How can an antibody grip a surface made mostly of loops, where acidic and basic side chains alternate with small nonpolar patches? Charges need partners, and buried groups must repay the cost of shedding water. The target here is an Fe2OG dioxygenase domain-containing protein from Verrucomicrobiota, and the binder is an antibody Fv, numbered sequentially along each chain. All structures and binding effects are computed, and none is measured.

Target: MEELLEGMDRHGWATMPGCVGDEDSRRLRRECQDACDLGAFHQAGVGRGDGTAVRAEIRSDRVLWLQPGEEAVEQAIYLAKLELVRLALNRRFFLGLFDFEGHFAIYPEGGFYKPHLDRHSGTTARVVTVILYLNPDWQAGDGGELKLWTNSGEQSGDFELIEPRMGTIVCFMAGEFWHEVLPATKERMSITGWFRQR

Starting design: VH: QVQLQQSDAELVKPGASVKISCKASGYNFVDDLLHWAKQKPEQGLEWIGYIYVRIGKTKYNEKFKGKATLTADKSSSTAYMQLNSLTSEDSAVYFCKRIKDDHWGQGTTLTVSS VL: DIQMTQSPASLSVSVGETVTITCRASENINDNLAWYQQKQGKSPQLLVYAASNLEDGVPSRFSGSGSGTQYSLKINSLQSEDFGSYYCQHYLKSPFTFGGGTRLEIK

Modelled complex:
Amino acid sequence: MEELLEGMDRHGWATMPGCVGDEDSRRLRRECQDACDLGAFHQAGVGRGDGTAVRAEIRSDRVLWLQPGEEAVEQAIYLAKLELVRLALNRRFFLGLFDFEGHFAIYPEGGFYKPHLDRHSGTTARVVTVILYLNPDWQAGDGGELKLWTNSGEQSGDFELIEPRMGTIVCFMAGEFWHEVLPATKERMSITGWFRQR
Amino acid sequence: QVQLQQSDAELVKPGASVKISCKASGYNFVDDLLHWAKQKPEQGLEWIGYIYVRIGKTKYNEKFKGKATLTADKSSSTAYMQLNSLTSEDSAVYFCKRIKDDHWGQGTTLTVSS
Amino acid sequence: DIQMTQSPASLSVSVGETVTITCRASENINDNLAWYQQKQGKSPQLLVYAASNLEDGVPSRFSGSGSGTQYSLKINSLQSEDFGSYYCQHYLKSPFTFGGGTRLEIK
Repeated sequence: MEELLEGMDRHGWATMPGCVGDEDSRRLRRECQDACDLGAFHQAGVGRGDGTAVRAEIRSDRVLWLQPGEEAVEQAIYLAKLELVRLALNRRFFLGLFDFEGHFAIYPEGGFYKPHLDRHSGTTARVVTVILYLNPDWQAGDGGELKLWTNSGEQSGDFELIEPRMGTIVCFMAGEFWHEVLPATKERMSITGWFRQR
Repeated sequence: QVQLQQSDAELVKPGASVKISCKASGYNFVDDLLHWAKQKPEQGLEWIGYIYVRIGKTKYNEKFKGKATLTADKSSSTAYMQLNSLTSEDSAVYFCKRIKDDHWGQGTTLTVSS
Repeated sequence: DIQMTQSPASLSVSVGETVTITCRASENINDNLAWYQQKQGKSPQLLVYAASNLEDGVPSRFSGSGSGTQYSLKINSLQSEDFGSYYCQHYLKSPFTFGGGTRLEIK
């Protein structure tokens, strides 16, 4: 918790390897895989409002939105952890975060997401991006890195490459940091979501 | 603005090797996967493999292991495919293709003839 | 490896007719399917991705459909510029195999 708050204070972003334990992460991964095998996922869209469209040349993940109160126990445990994070961020930074929305995401081999901001004219309520990675045995060179440009508002200059290793949480200000998912060389799973203002 | 420029057509003898190049411009070459495909006259397309340029990691279609070797030179933004122990079955057009969008090289024709 | 079975191998039709080309995958590919058009001497061009999504600039007479293991490309009111070769390709996991292709000839 304190490492997350310090990173958000210093940079507006934080990376926390091992933030969710292996057992909980594996159970979440199992839920993700099971839902995918049952055909519950759909191709992710881009754009805003009525103009949201599937653009695989921009992003190639499939998603399943989390629905509060209907999830298995492991989702509920993770969402409870995120509630503590929301309250801590509000207390420290006065962000007025009201709720959380999120989804499972699966990128196939070769899957990617071109550079973007999570907060734009169609998603202005998104304040903080929170990502949990669910990939065991991820090695250097497997691709699928989150490339996060660390100069606020700029799609150039300094950046971090974050490997999508199981149990890692990444947080960043959704309107400030351009980022992309580099092509993965194997299937890549995550829970991606946003704390929102009202 | 994105361009994949492949090397010129090659005429080579059986048993030789050839190295086909694919020079990239207009995008970040290092942050991409580059695919290679083969197309023989009157036949379909075959996927050969790809290279993740940042690390040089490759994956190959089993049919092309030992036949094709994929490499990349980050400083020149150029990918290479070497084909070994050439036979007439290797005569084809070879394409490089970027994974992030529908950009193909123009193709390189290889003719293996005595 | 995932095998892609494309049919028919060739087709001769008149302008204005409706054409359907099919691809069968040997296992569920979760809509990770693309359709390409290739004119003689040219690189392939993407028509459809994610099984049913039309690439920008592709005429609306083209449509993709299907799920699981069965997929189709339909061309309504065929035009003279539509002749050429058509390929499906899956992109679920390597090897990213192509269908055998369909040569579309205009009568």

## Candidate 1

Q: What do heavy-chain Y50W and D101S do?

A: They are predicted to be harmless but no improvement, so the starting design stays. Like Tyr50 in CDR-H2, tryptophan lies against target Glu109 and hydrogen-bonds to it, though a bond to the Thr185 backbone is lost. Ser101 in CDR-H3 gives up a salt bridge to target Lys114, suggesting that this pairing is dispensable.

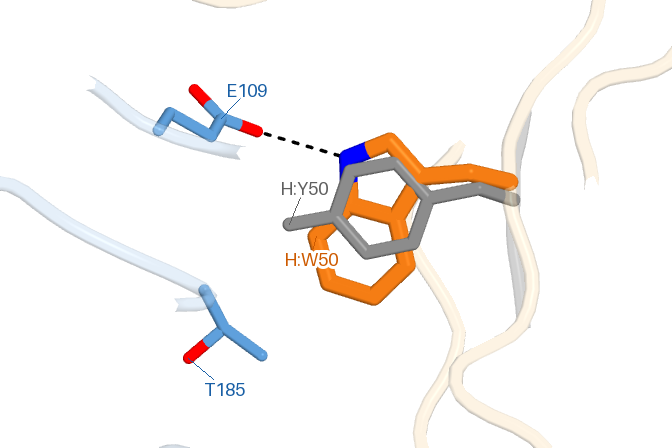
Heavy-chain Y50W beside Glu109 and Thr185, with the old side chain gray, the new one orange and target residues blue. Each close-up shows one of several predicted models, with close polar atoms joined by dashes; the discussion ignores those that don't recur across predictions.

## Candidate 2

Q: What about heavy-chain Y50Q with K100F?

A: Predicted affinity is far lower, and no reliable pose emerges. Glutamine removes the ring beside target Glu109. Phenylalanine cannot form the salt bridge that Lys100, in CDR-H3, makes with target Glu180. Either could be responsible.

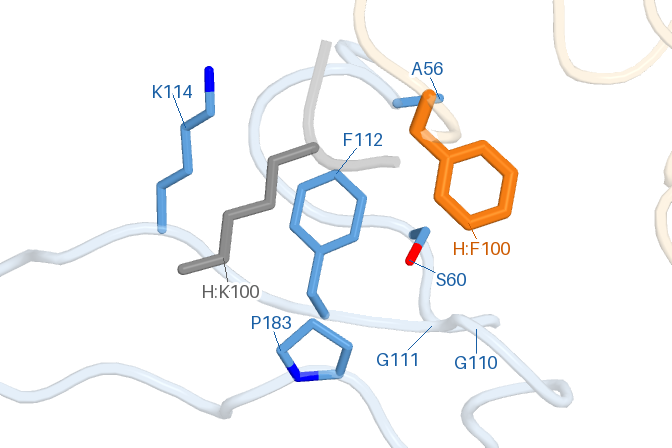
Heavy-chain K100F, laid onto the earlier pose, near target Phe112, Lys114 and Pro183.

## Candidate 3

Q: How do heavy-chain L33Y and K57H fare?

A: They are predicted to impair binding severely, leaving the pose uncertain. Leu33 in CDR-H1 rests against target Pro183, where tyrosine may be too bulky. Mostly neutral histidine is also a poor substitute for Lys57 in its salt bridge with target Asp142.

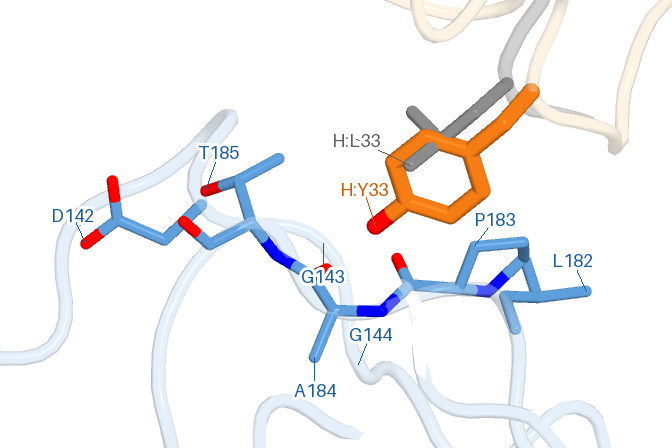
Heavy-chain L33Y, laid onto the earlier pose, near target Leu182, Pro183 and Ala184.

## Candidate 4

Q: What follows from heavy-chain Y52R and light-chain L92M?

A: Binding is predicted to weaken greatly, with no dependable pose. Tyr52 in CDR-H2 covers target Gly143 and Thr185 and hydrogen-bonds to Glu145, while Leu92 in CDR-L3 only grazes the target. Arginine's charge may be costly to bury here.

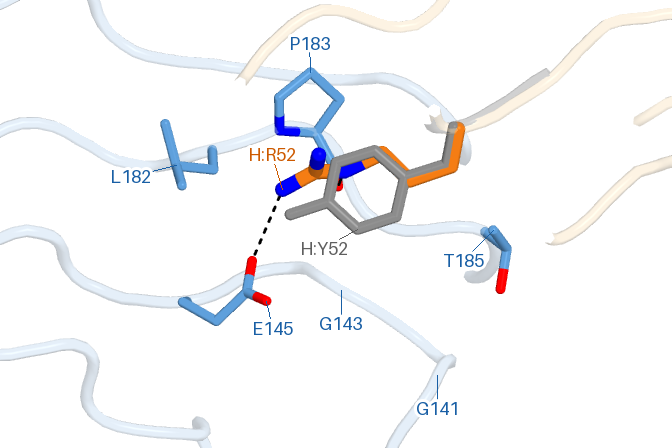
Heavy-chain Y52R near target Gly143, Glu145 and Thr185.

## Candidate 5

Q: What happens with heavy-chain I55Y and light-chain N30H?

A: The pair is predicted to strengthen binding and becomes the best design so far. Tyr55 in CDR-H2 keeps isoleucine's contact with target Gly141 and adds a hydrogen bond to Glu145, which a hydrocarbon side chain cannot offer. His30 in CDR-L1 leans against target Arg62, where asparagine made a backbone hydrogen bond. Either may contribute.

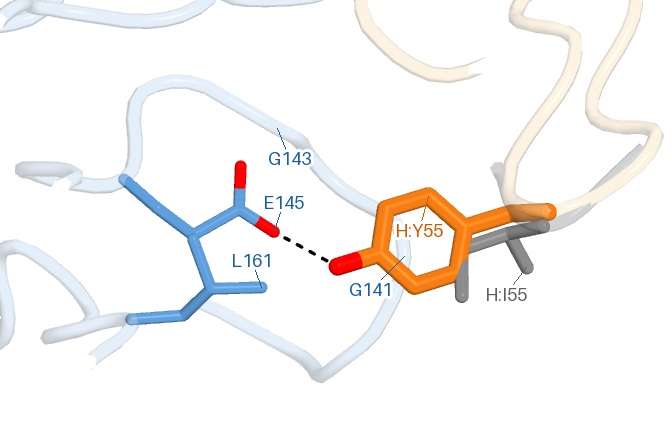
Heavy-chain I55Y near target Gly141 and Glu145.

## Candidate 6

Q: What do heavy-chain K100L and D101F change?

A: Predicted affinity is higher, and both are carried forward. Leu100 loses lysine's links to target Glu180, Lys114 and Pro183, nestling against Ala56 and Phe112. Asp101 had scarcely reached Lys114 in the preceding design, whereas Phe101 meets Phe112 and Glu57. Covering the target's aromatic ring with nonpolar groups plausibly outweighs the lost salt bridge.

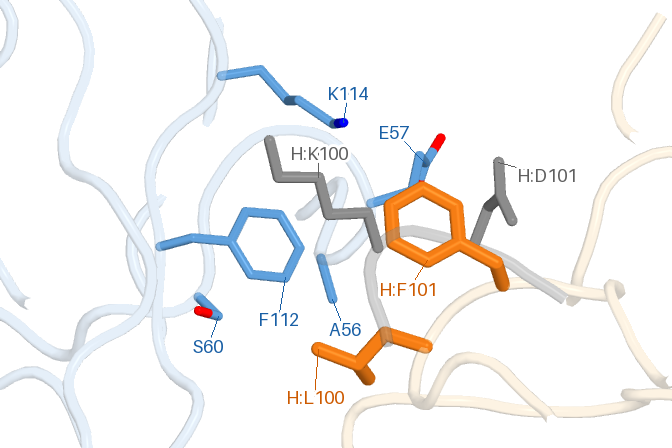
Heavy-chain K100L and D101F near target Ala56, Glu57 and Phe112, with the old binder laid onto the new pose.

## Candidate 7

Q: How about heavy-chain D31Y with light-chain N32T?

A: Predicted affinity is about the same, so neither is kept. Asp31 in CDR-H1 pairs with target Lys147 and touches Leu182, but sits near the like-charged Glu180. Tyrosine keeps the Leu182 contact and removes both attraction and repulsion, which may cancel. Light-chain position 32 remains peripheral.

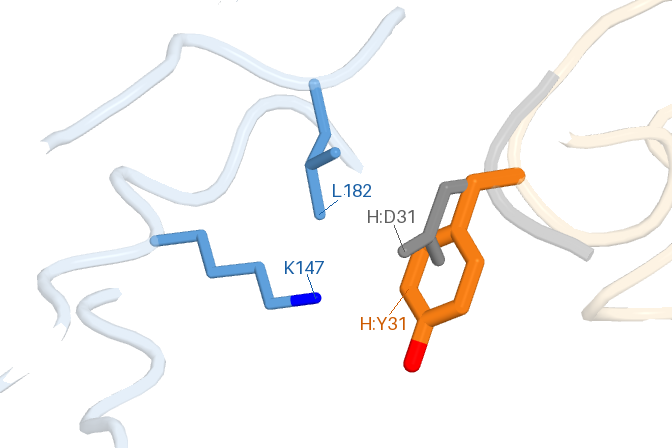
Heavy-chain D31Y near target Lys147 and Leu182.

## Candidate 8

Q: What comes of heavy-chain N28I and Y52I?

A: These replacements are predicted to improve binding and join the best design so far. Position 28 in CDR-H1 only brushes target Lys147, before and after. Ile52 trades tyrosine's contacts with target Gly143 and Pro183 for Ala184 and Thr185. A compact nonpolar group may fit this loop better, although its effect is not isolated.

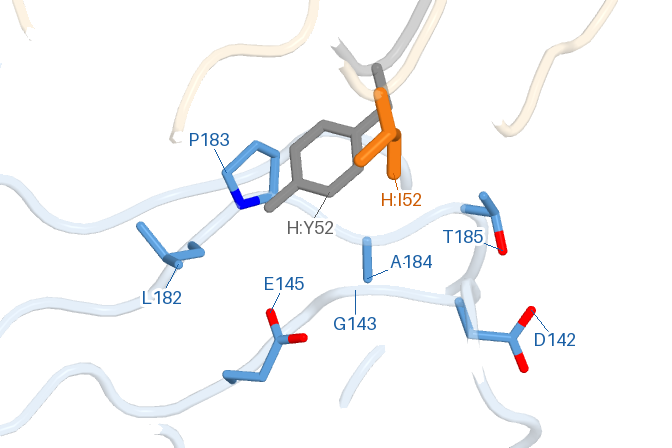
Heavy-chain Y52I near target Gly143, Pro183, Ala184 and Thr185.

## Candidate 9

Q: What is the effect of heavy-chain Y50R and F101K?

A: They are predicted to be very harmful. Arg50 forms a salt bridge with target Glu109 but loses tyrosine's close fit against Glu109 and Thr185. Lys101 still touches target Phe112, but brings positive charge where phenylalanine met Lys114. The new bridge apparently cannot compensate for two lost rings.

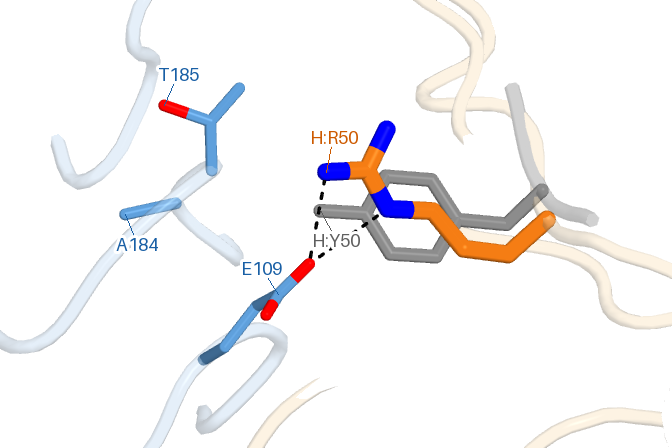
Heavy-chain Y50R near target Glu109 and Thr185.

## Candidate 10

Q: How do heavy-chain D31W and light-chain Y91H perform?

A: Predicted affinity falls sharply. Trp31 spreads across target Lys147, Phe159, Leu161 and Leu182 without aspartate's salt bridge, and heavy-chain Arg54 loses touch with Leu161. Position 91 in CDR-L3 makes only glancing contacts either way. Since Tyr31 was tolerated, the missing bridge is an incomplete explanation.

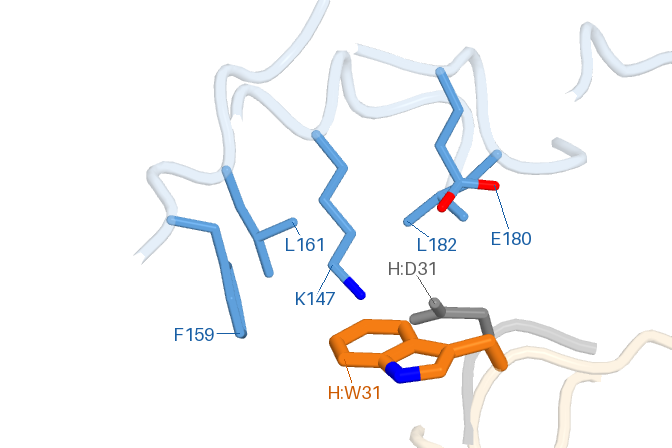
Heavy-chain D31W near target Lys147, Phe159, Leu161 and Leu182.

## Candidate 11

Q: What do heavy-chain Y50V and light-chain F96W bring?

A: They are predicted to weaken binding substantially. Valine has no lasting contact with the target, probably being too short to reach Glu109 and Thr185. Trp96 in CDR-L3 lies against target Glu109 as phenylalanine did, so the clearer loss is at heavy-chain position 50.

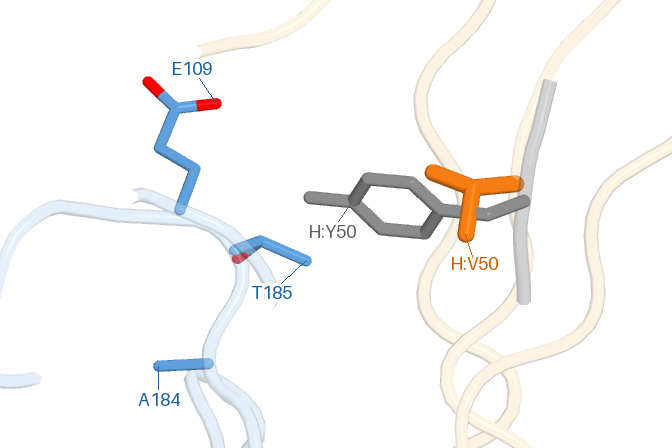
Heavy-chain Y50V near target Glu109 and Thr185.

## Candidate 12

Q: And heavy-chain D31L with light-chain F96W?

A: This combination is predicted to be strongly harmful, and its pose is unresolved. Leucine cannot pair with target Lys147, and tryptophan adds bulk beside Glu109. Without dependable contacts, the cause remains open.

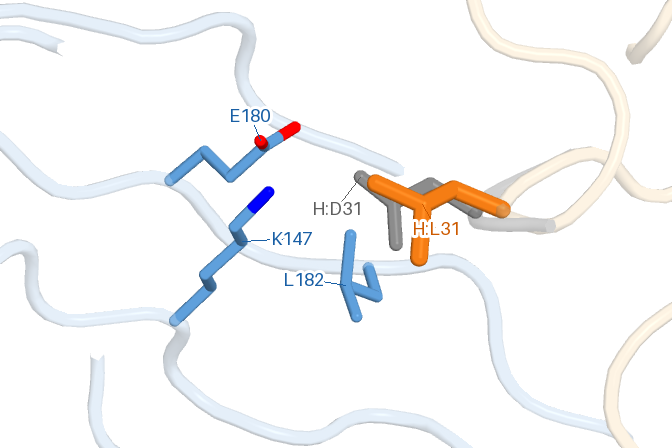
Heavy-chain D31L near target Lys147, Glu180 and Leu182.

## Candidate 13

Q: What results from heavy-chain Y50L and light-chain N53M?

A: Predicted affinity is much lower, with no trustworthy pose. Both replacements remove hydrogen-bonding groups: Tyr50 bonds to target Glu109, and Asn53 in CDR-L2 to the backbone of target Val54. Nonpolar side chains may leave those partners unsatisfied.

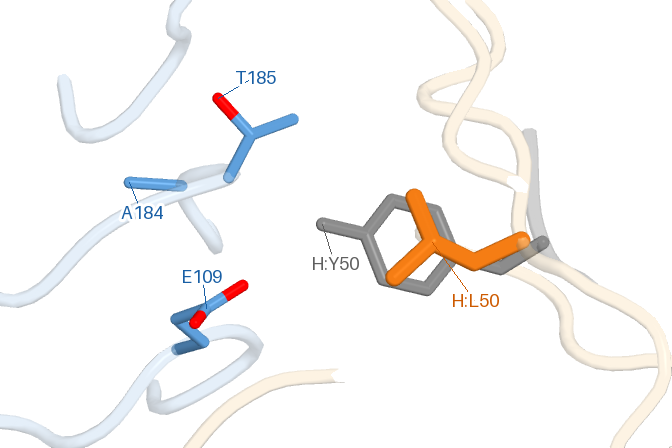
Heavy-chain Y50L near target Glu109 and Thr185.

## Candidate 14

Q: How does heavy-chain Y50R fare alongside Y55H?

A: The pair is predicted to impair binding. Arg50 bridges to target Glu109, and His55 keeps the Gly141 contact and Glu145 hydrogen bond, though it lies less snugly against Glu145. Heavy-chain Lys59 and Lys57, however, lose their salt bridges to target Glu109 and Asp142. Arginine may simply take over a partner that was already engaged.

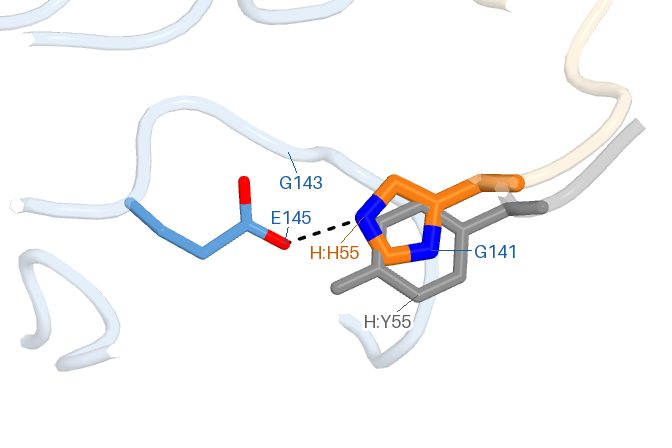
Heavy-chain Y55H near target Gly141 and Glu145.

## Candidate 15

Q: What about heavy-chain D31M and light-chain N32H?

A: Binding is predicted to weaken markedly. Met31 exchanges the target Lys147 salt bridge for contact with Phe159, keeping Leu182. His32 in CDR-L1 now hydrogen-bonds to target Arg62 and touches Pro108, while neighboring His30 loses its backbone bond to target Gln43. These contacts do not readily explain so large a drop.

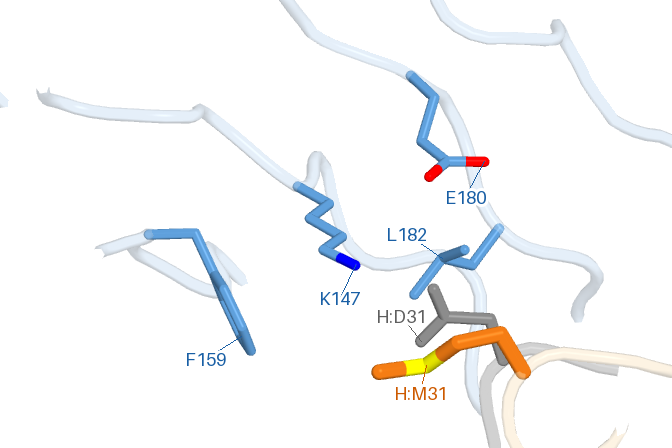
Heavy-chain D31M near target Lys147, Phe159 and Leu182.

## Candidate 16

Q: What happens with light-chain N53D and F96L?

A: They are predicted to impair binding greatly. Asp53 loses both the contact and the backbone hydrogen bond with target Val54, perhaps because aspartate lacks asparagine's amide donor. Leu96 no longer holds steady contact with target Glu109, where phenylalanine's ring rested.

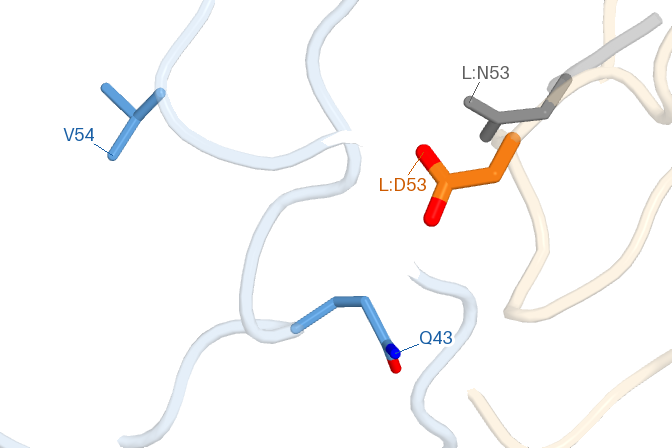
Light-chain N53D near target Gln43 and Val54.

## Candidate 17

Q: What do heavy-chain D31L and light-chain L92F do?

A: Predicted affinity is far lower, and no convincing pose is found. Leu31 removes the charged partner of target Lys147, while Phe92 enlarges a residue that merely skimmed Arg62, Pro108 and Glu109. Both candidates containing D31L fare similarly, casting suspicion on it without isolating it.

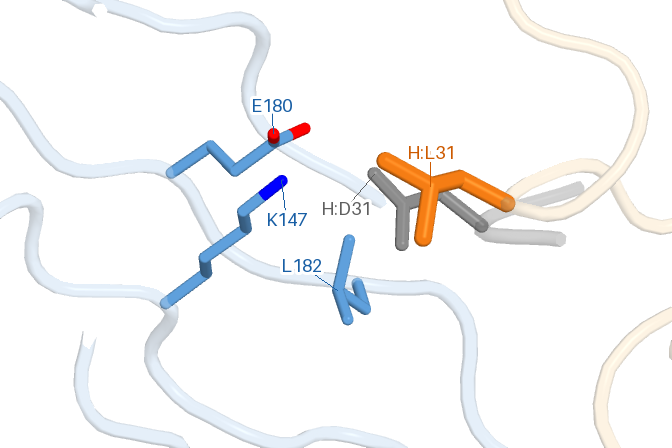
Heavy-chain D31L beside target Lys147, Glu180 and Leu182.

## The resulting design

Candidate 8 is the best overall, carrying heavy-chain N28I, Y52I, I55Y, K100L and D101F and light-chain N30H. Its interface is confidently modelled, and its predicted affinity is far higher than the starting design's.

Final design: VH: QVQLQQSDAELVKPGASVKISCKASGYIFVDDLLHWAKQKPEQGLEWIGYIIVRYGKTKYNEKFKGKATLTADKSSSTAYMQLNSLTSEDSAVYFCKRILFDHWGQGTTLTVSS VL: DIQMTQSPASLSVSVGETVTITCRASENIHDNLAWYQQKQGKSPQLLVYAASNLEDGVPSRFSGSGSGTQYSLKINSLQSEDFGSYYCQHYLKSPFTFGGGTRLEIK

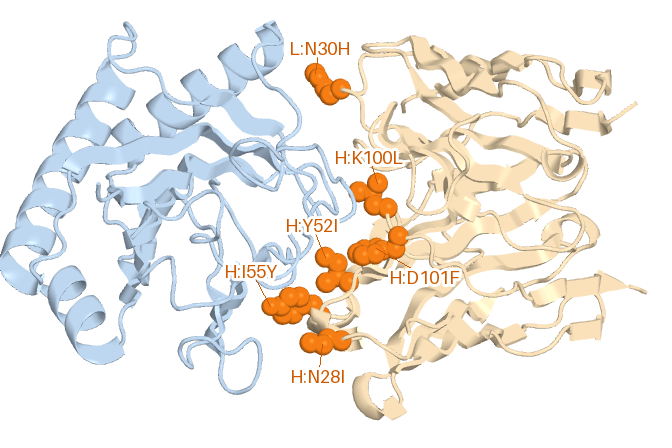
The final complex, with the target pale blue, the binder pale orange and changed side chains as orange spheres.

## What this target wants

Because replacements came in pairs, individual preferences are inferences. Around target Glu109, the predictions favor a large, hydrogen-bonding aromatic at heavy-chain position 50, supported by heavy-chain Lys59 and light-chain Ser94 and Phe96. Target Phe112 suits nonpolar heavy-chain Leu100 and Phe101.

Elsewhere on the heavy chain, they favor compact Leu33 and Ile52 against target Pro183 to Thr185, Tyr55 bonding to Glu145, Lys57 opposite Asp142, and Asp31 opposite Lys147, with tyrosine tolerated at 31. On the light chain, they favor His30 beside target Arg62 and the Asn53 amide at the Val54 backbone.

They argue against nonaromatic residues at heavy-chain position 50, arginine at 52, lysine at 101, and leucine, methionine or tryptophan at 31. An added salt bridge or wider contact is no assurance of higher predicted affinity when existing interactions are lost with it.